# Mutating a nanobody against TnpV from Tyzzerella

A protein surface that mixes charged and nonpolar side chains poses a chemical problem: a binder must shield the nonpolar patches from water without leaving buried charges unpaired. The site considered here, on the TnpV protein of Tyzzerella (possibly a single domain of it), is such a surface. All structures and outcomes below are computed rather than measured, and may be mistaken.

Target sequence: MRKEKFNENNGLSYELGEDSMYYPTIEIMELKVGKYGKLAMEHMRELNQIDYNSLGIRGKLPEIFNDIDNKVYEMIDRLMEKKLKEEPIQDEWNVLEIERHKKMLHREVEEIVLKEIVYKDHFKDIDMEEIIFGE

Starting nanobody: EVQLVESGGGVVQPGGSLRLSCVASRISIDLLDMAWYRQTPGNQRDWLATINYNGRTNYADSVKGRFTVSRDNAKNTVYLQMNSLRPEDTALYYCRDLFFKYWGQGTLVTVSS

The two are predicted to dock like this:
Amino acid sequence: MRKEKFNENNGLSYELGEDSMYYPTIEIMELKVGKYGKLAMEHMRELNQIDYNSLGIRGKLPEIFNDIDNKVYEMIDRLMEKKLKEEPIQDEWNVLEIERHKKMLHREVEEIVLKEIVYKDHFKDIDMEEIIFGE
Amino acid sequence: EVQLVESGGGVVQPGGSLRLSCVASRISIDLLDMAWYRQTPGNQRDWLATINYNGRTNYADSVKGRFTVSRDNAKNTVYLQMNSLRPEDTALYYCRDLFFKYWGQGTLVTVSS
């Protein structure tokens, strides 16, 4: 038996266990999920490992967390626009001062959006019984 | 819990006007794209108008020139101004947040003689 195999249908890698059964190996880098989606996946793995593993076996993780990833990027862009209007670049600033200002705002915006979107319970509204038993 | 609450529906004669409001609670609409839909019995909800977070608007052909969507972020409210109303505009009108996908409960508009 191979020690590892990849299932193209659900996008997961599997490792052979001591019982000769294959178990999913869900590494953040192996899933085709963006940066913020991976942070949300780590969060949910720690918060609710049982449901995380159930969704992982059923190949549901990429669609859930890529949607989250897209929402984070879009909200960062929108909030950056708002912040730059509230705290505009000054005419007397040089290129380094402009870059410093934008990086400061981006860090502030990213922290807000992480708290508001990424570090939430993404499984709260999912009917796990329907997903598990409805297949 | 996030809520979108529509109001301003009622009965109006053909050619008349109504202004609908959608007030959001427990969510700021400031950075959200908002939309209006309507539904007649036995049919899908039909998209009418969108106003994005920057205030840009788009309209369905059936209402273009008669309906105007606007927003007041300070009041956390979206409006639909409906002019030159026709009997076929009779429907349950819904507002929606297009970012997180919340729906309101609807407000009834009846256009009849």
């Amino acid at each position: 038996m191979r020690k590892e195999k990849f299932n193209e249908n659900n996008g997961l890698s599997y490792e052979l266990g001591e019982d000769s059964m294959y178990y999913p190996t869900i590494e953040i880098m192996e899933l085709k999920v963006g940066k913020y989606g991976k942070l949300a996946m780590e969060h949910m793995r720690e918060l609710n490992q049982i449901d995380y593993n159930s969704l992982g076996i059923r190949g549901k993780l990429p669609e859930i967390f890529n949607d989250i990833d897209n929402k984070v990027y879009e909200m960062i862009d929108r909030l950056m626009e708002k912040k730059l209007k509230e705290e505009p670049i000054q005419d007397e600033w040089n290129v380094l001062e402009i870059e410093r200002h934008k990086k400061m705002l981006h860090r502030e915006v990213e922290e807000i959006v992480l708290k508001e979107i990424v570090y939430k319970d993404h499984f709260k509204d999912i009917d796990m019984e329907e997903i598990i038993f409805g297949e | 819990e996030v809520q979108l609450v529509e109001s301003g529906g009622g009965v109006v004669q053909p050619g008349g006007s109504l202004r609908l409001s959608c007030v959001a609670s427990r969510i700021s609409i400031d950075l959200l794209d908002m939309a209006w839909y309507r539904q007649t019995p036995g049919n899908q909800r039909d998209w009418l108008a969108t106003i994005n977070y920057n205030g840009r608007t788009n309209y369905a052909d059936s209402v273009k020139g008669r309906f105007t969507v606007s927003r007041d972020n300070a009041k956390n409210t979206v409006y639909l101004q409906m002019n030159s109303l026709r009997p076929e505009d009779t429907a349950l009108y819904y507002c929606r947040d297009l970012f997180f996908k919340y729906w309101g409960q609807g407000t009834l508009v009846t256009v009849s003689s």

Numbering runs sequentially along each chain, without an antibody scheme, and mutations are always in the binder. The starting design sits against a target helix. In CDR1, D30 and D33 form salt bridges with target K82 and R78, while L31 lies against M75, R78 and L79. In CDR2, Y53 rests on target R78 and hydrogen-bonds to E81. In CDR3, F99 covers target K71, E74, M75 and R78.

## D33->L + Y53->M

With D33->L + Y53->M, the nanobody is likely a far poorer binder than the starting design. No reliable complex emerges, so the new contacts are unknown. Leucine cannot replace the salt bridge to target R78, and methionine lacks the hydroxyl that reached E81; either loss may matter.

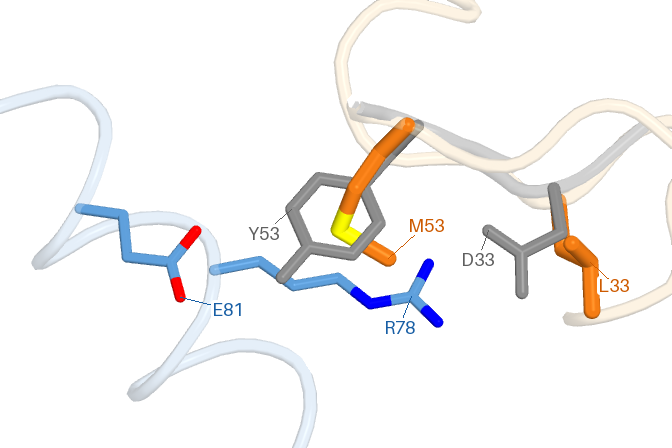
D33->L + Y53->M laid onto the earlier pose, with old side chains gray, new ones orange and target R78 and E81 blue. Throughout, dashed lines are the polar contacts of just the one model drawn; the description keeps to bonds found in a majority of the models.

## D33->Y + F99->K

D33->Y + F99->K is expected to weaken binding severely, and again the binder cannot be placed with confidence. The variant removes an acid from target R78 and trades the neighboring ring for a positive charge, which R78 and K71 could repel.

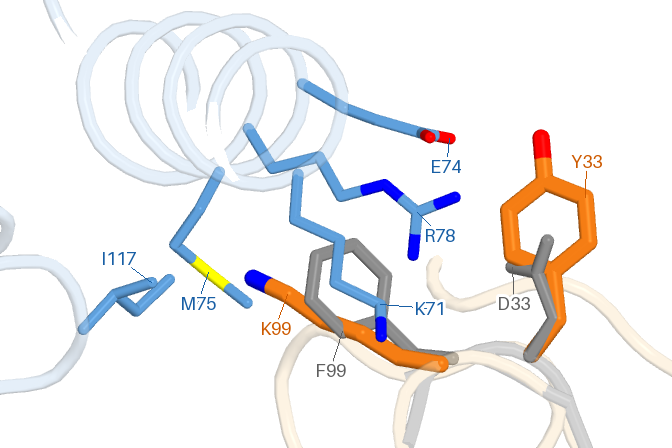
D33->Y + F99->K laid onto the earlier pose, with target K71, E74, M75 and R78.

## Y53->G + F99->I

Taken together, Y53->G + F99->I appears in the model to disfavor binding strongly. The variant has no dependable pose. Both original rings lay against target R78; glycine offers no side chain, and branched isoleucine may be a poor substitute for a flat face.

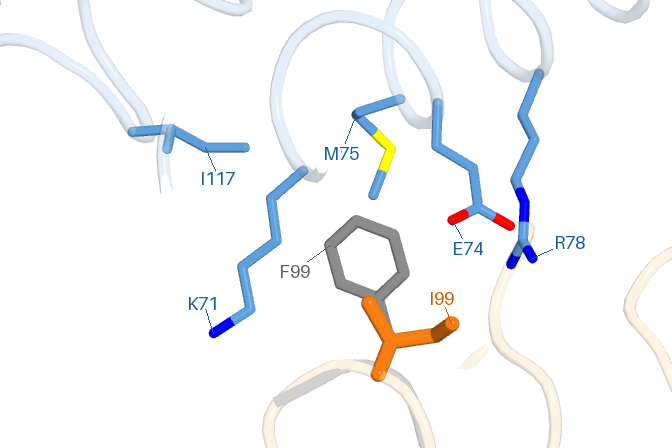
F99->I laid onto the earlier pose, with target K71, E74, M75 and R78.

## L31->F + D33->P + Y53->G

For the L31->F + D33->P + Y53->G variant, the predicted strength of binding shrinks sharply. Its placement is unresolved. The salt bridge and ring that met target R78 are removed, the leucine beside M75 and L79 is enlarged, and proline may also distort the backbone.

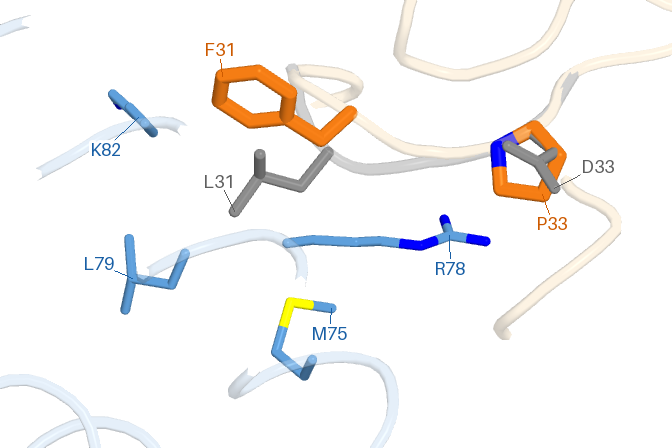
L31->F + D33->P laid onto the earlier pose, with target M75, R78, L79 and K82.

## T57->I + F99->Y

T57->I + F99->Y likely gives a better binder than the starting design. Y99 keeps the ring's contacts and adds hydrogen bonds to target E74 and R78, whereas CDR2 position 57 has no lasting contact before or after. Elsewhere, binder Q44, R96 and F100 engage target E130, D125 and E116 respectively, while L31 leaves M75. Neither mutation can be credited alone, and both are carried forward.

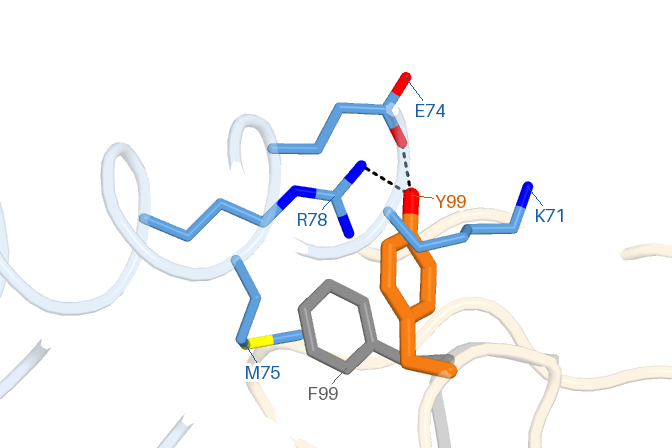
F99->Y with target K71, E74, M75 and R78, the old binder laid onto the new pose.

## Y99->F + K101->G

Y99->F + K101->G is expected to leave binding about as it is. Position 99 loses its hydrogen bonds, and glycine gives up the CDR3 lysine's salt bridge to target D67 and contact with D125. The new contacts of binder Q44, R96 and F100 lapse, while L31 regains target M75. These polar links seem dispensable here, but the variant is not kept.

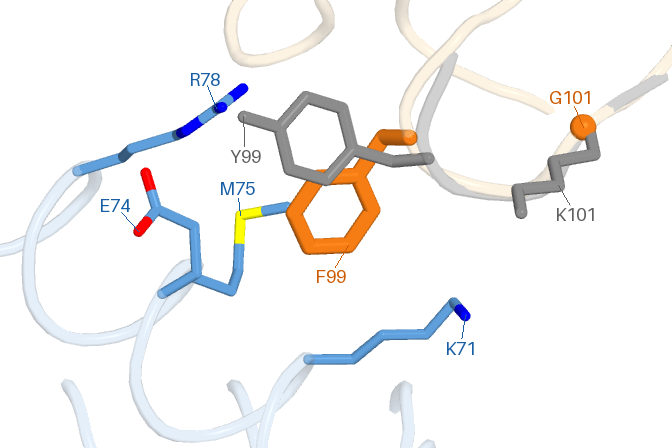
Y99->F + K101->G with target K71, E74, M75 and R78, the old binder laid onto the new pose.

## N54->R + Y99->F

As a pair, N54->R + Y99->F appears in the model to favor binding. N54 in CDR2 made no consistent contact, but the longer, positive arginine forms a salt bridge with target E81, a plausible source of the gain. F99 keeps the ring's packing without the hydrogen bonds. The binder also moves: L31 regains target M75 and Y53 bonds to E81, while Q44, R96 and F100 lose their recent partners. This becomes the best design so far.

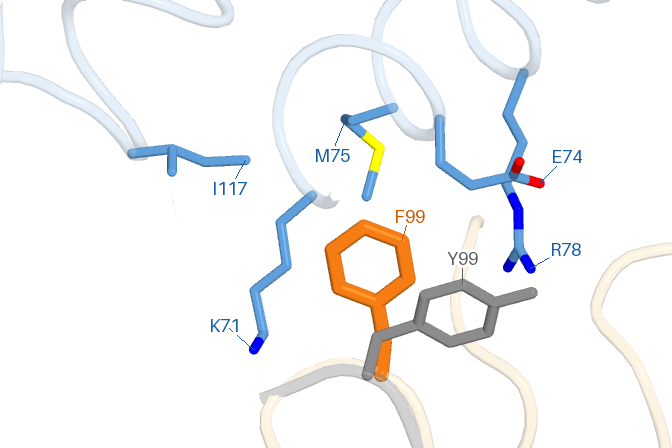
Y99->F with target K71, E74, M75 and R78, the old binder laid onto the new pose.

## L31->H + Y53->W

For the L31->H + Y53->W variant, the predicted strength of binding shrinks. H31 keeps the leucine's contacts and adds target K82, while W53 lies against R78 and E81 but no longer hydrogen-bonds to E81. That loss, or a polar histidine beside nonpolar M75 and L79, may explain the decline.

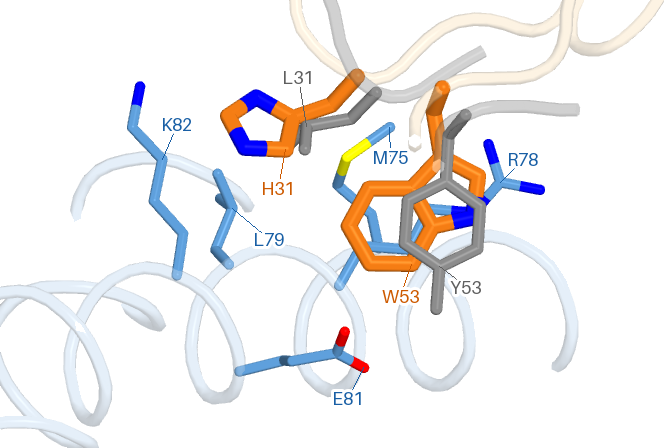
L31->H + Y53->W with target M75, R78, L79, E81 and K82.

## S28->G + I29->V + L98->N

S28->G + I29->V + L98->N likely yields a better binder than the best design so far. L98 in CDR3 had no regular partner, but asparagine touches Y23 on a target strand and hydrogen-bonds to it. CDR1 positions 28 and 29 stay out of contact, though they may reshape their loop. As the binder resettles, its R26 pairs with target E116, D30 leans on K82 and F100 meets M75, while Y53 loses its bond to E81. All three mutations are carried forward and share the credit.

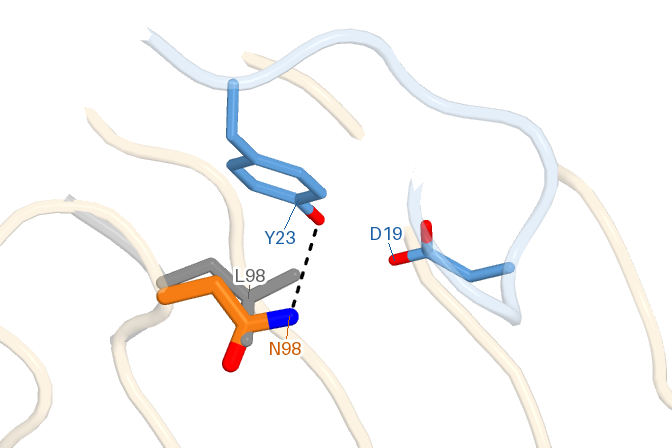
L98->N with target D19 and Y23, the old binder laid onto the new pose.

## D33->E + Y53->I

D33->E + Y53->I is expected to weaken binding greatly, and no trustworthy complex results. D33 had touched target Y23 while pairing with R78. Glutamate preserves the charge but may be too long, and isoleucine removes the ring that rested on R78.

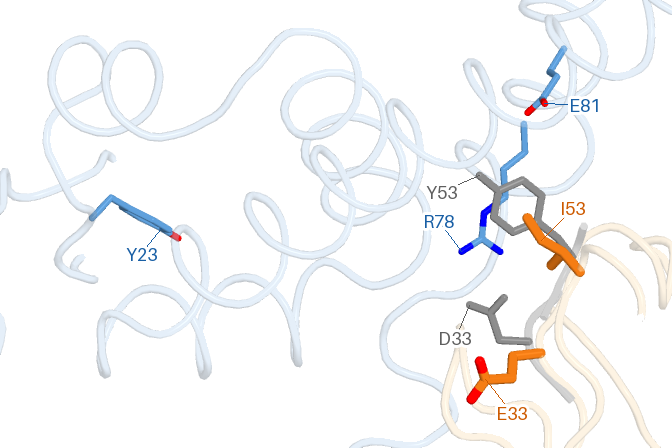
D33->E + Y53->I with target Y23, R78 and E81.

## I57->Y + N58->T

Taken together, I57->Y + N58->T appears binding-neutral in the model. Position 57 only grazes target M21 with either side chain. T58 loses the asparagine's hydrogen bond to the backbone of target S20 but keeps the one to D19 and the contact with M21, which may suffice. The variant is not kept.

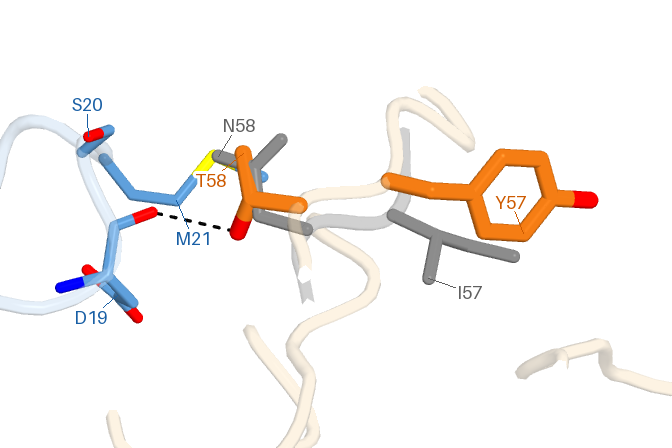
I57->Y + N58->T with target D19, S20 and M21.

## L31->V + T50->Y + F99->Y

For the L31->V + T50->Y + F99->Y variant, the predicted strength of binding falls steeply. T50 in CDR2 hydrogen-bonded to target D19 and touched M21; the bulkier tyrosine does neither. V31 keeps its contacts and adds target K82, and Y99 packs as before, this time without hydrogen bonds. The binder is displaced: its E1 gains a backbone bond to target E116, but R26, F100 and Y102 lose E116, K71 and D125 respectively. Position 50 is a plausible cause, though it is not isolated.

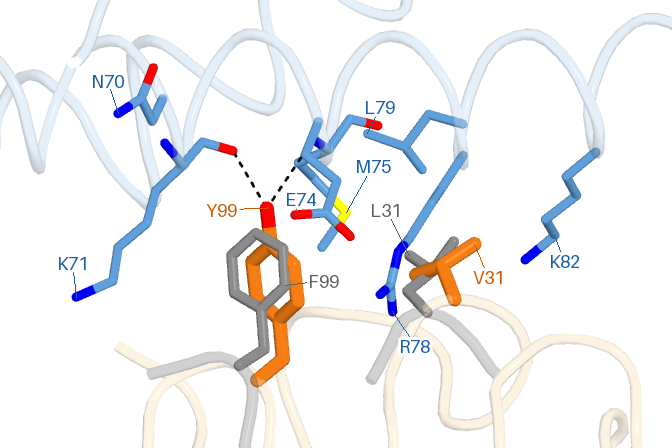
L31->V + F99->Y with target K71, E74, M75, R78, L79 and K82.

## F99->N + Y102->F

With F99->N + Y102->F, the nanobody is likely a much poorer binder than the best design so far. Its position on the target is uncertain. Small, polar asparagine can hardly cover the helix as the ring did, and F102 lacks the hydroxyl that bonded to target D125.

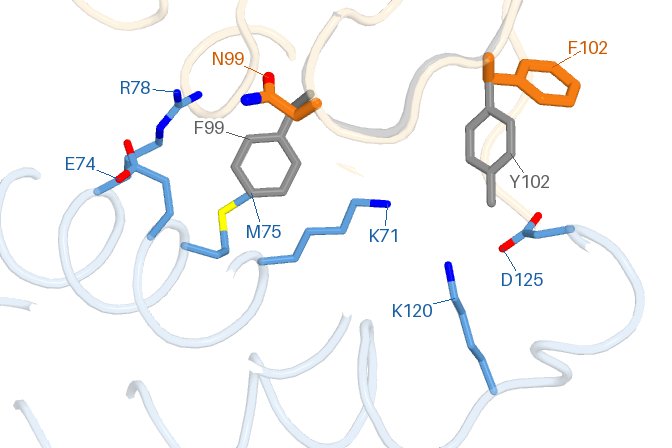
F99->N + Y102->F laid onto the earlier pose, with target K71, E74, M75, R78 and D125.

## N58->S + F99->M

N58->S + F99->M is expected to weaken binding. S58 loses the asparagine's hold on target D19, S20 and M21. M99 still lies against target E74, M75 and R78, but meets K71 through a backbone hydrogen bond instead of packing. Methionine seems to replace the ring only partly, although the serine could equally explain the decline.

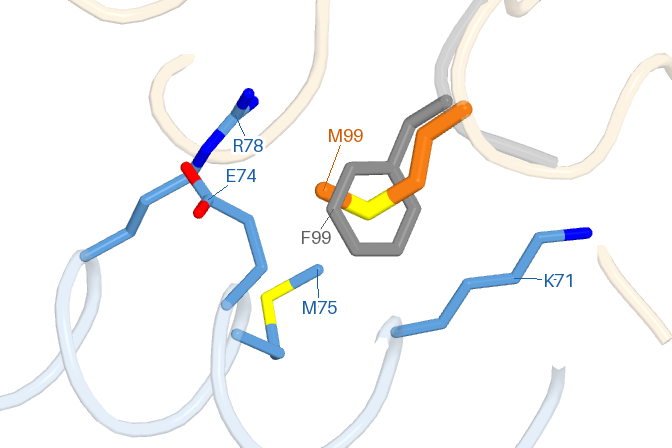
F99->M with target K71, E74, M75 and R78.

## R56->N + F99->N

As a pair, R56->N + F99->N appears in the model to disfavor binding strongly. Position 56 in CDR2 loses only a glancing contact with target M21, whereas N99 retains just M75, making the missing ring the likelier cause. In the altered pose, binder R26, D30 and L31 lose contacts with target E116, K82 and M75. Binder F100 and K101 reach target E116 and D125, but K101 also approaches the like charge of K71.

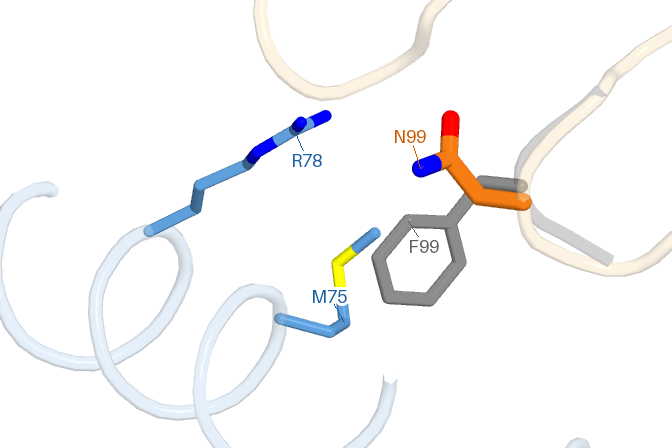
F99->N with target M75 and R78, the old binder laid onto the new pose.

## I57->T + N58->H + F99->Y

For the I57->T + N58->H + F99->Y variant, the predicted strength of binding drops sharply, and no credible pose is found. Position 57 only brushed target M21, and Y99 was tolerated earlier. Histidine may therefore fit poorly where N58 met the backbone of target D19 and S20, but there are no new contacts to confirm this.

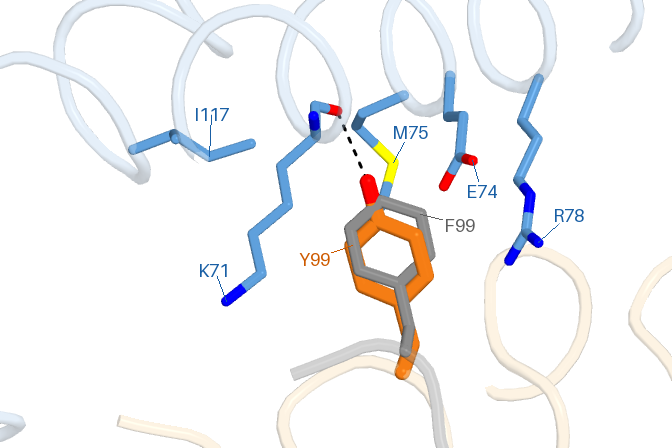
F99->Y with target K71, E74, M75 and R78.

## The resulting design

The best design overall carries S28->G + I29->V + N54->R + T57->I + L98->N. It is predicted to bind far better than the starting nanobody, with a confidently modelled interface.

Final nanobody: EVQLVESGGGVVQPGGSLRLSCVASRIGVDLLDMAWYRQTPGNQRDWLATINYRGRINYADSVKGRFTVSRDNAKNTVYLQMNSLRPEDTALYYCRDNFFKYWGQGTLVTVSS

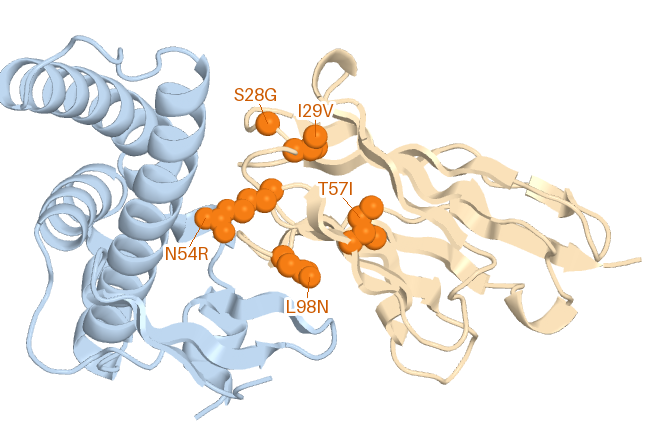
The whole final complex, with the target pale blue, the binder pale orange and side chains that differ from the start as orange spheres.

## What the target asks of a binder

The predictions favor a binder that surrounds target R78 with an aspartate at position 33, a tyrosine at 53, a leucine at 31 and an aromatic ring at 99. Phenylalanine suffices at 99, while tyrosine gives mixed results. Binder L31, F99 and F100 also cover target M75.

Around this core, they favor complementary charges: binder R54 for target E81, R26 for E116 and D30 for K82. Compact polar residues suit the target's strand and adjoining loop, with binder N98 at Y23, T50 at D19, and asparagine or threonine at 58 beside D19 and M21. Binder Y102 adds a hydrogen bond to target D125.

Because every variant combines mutations, the cautions are inferences. The predictions argue against replacing binder D33 or Y53, putting a nonaromatic residue at 99, adding bulk at 50, or using serine or histidine at 58.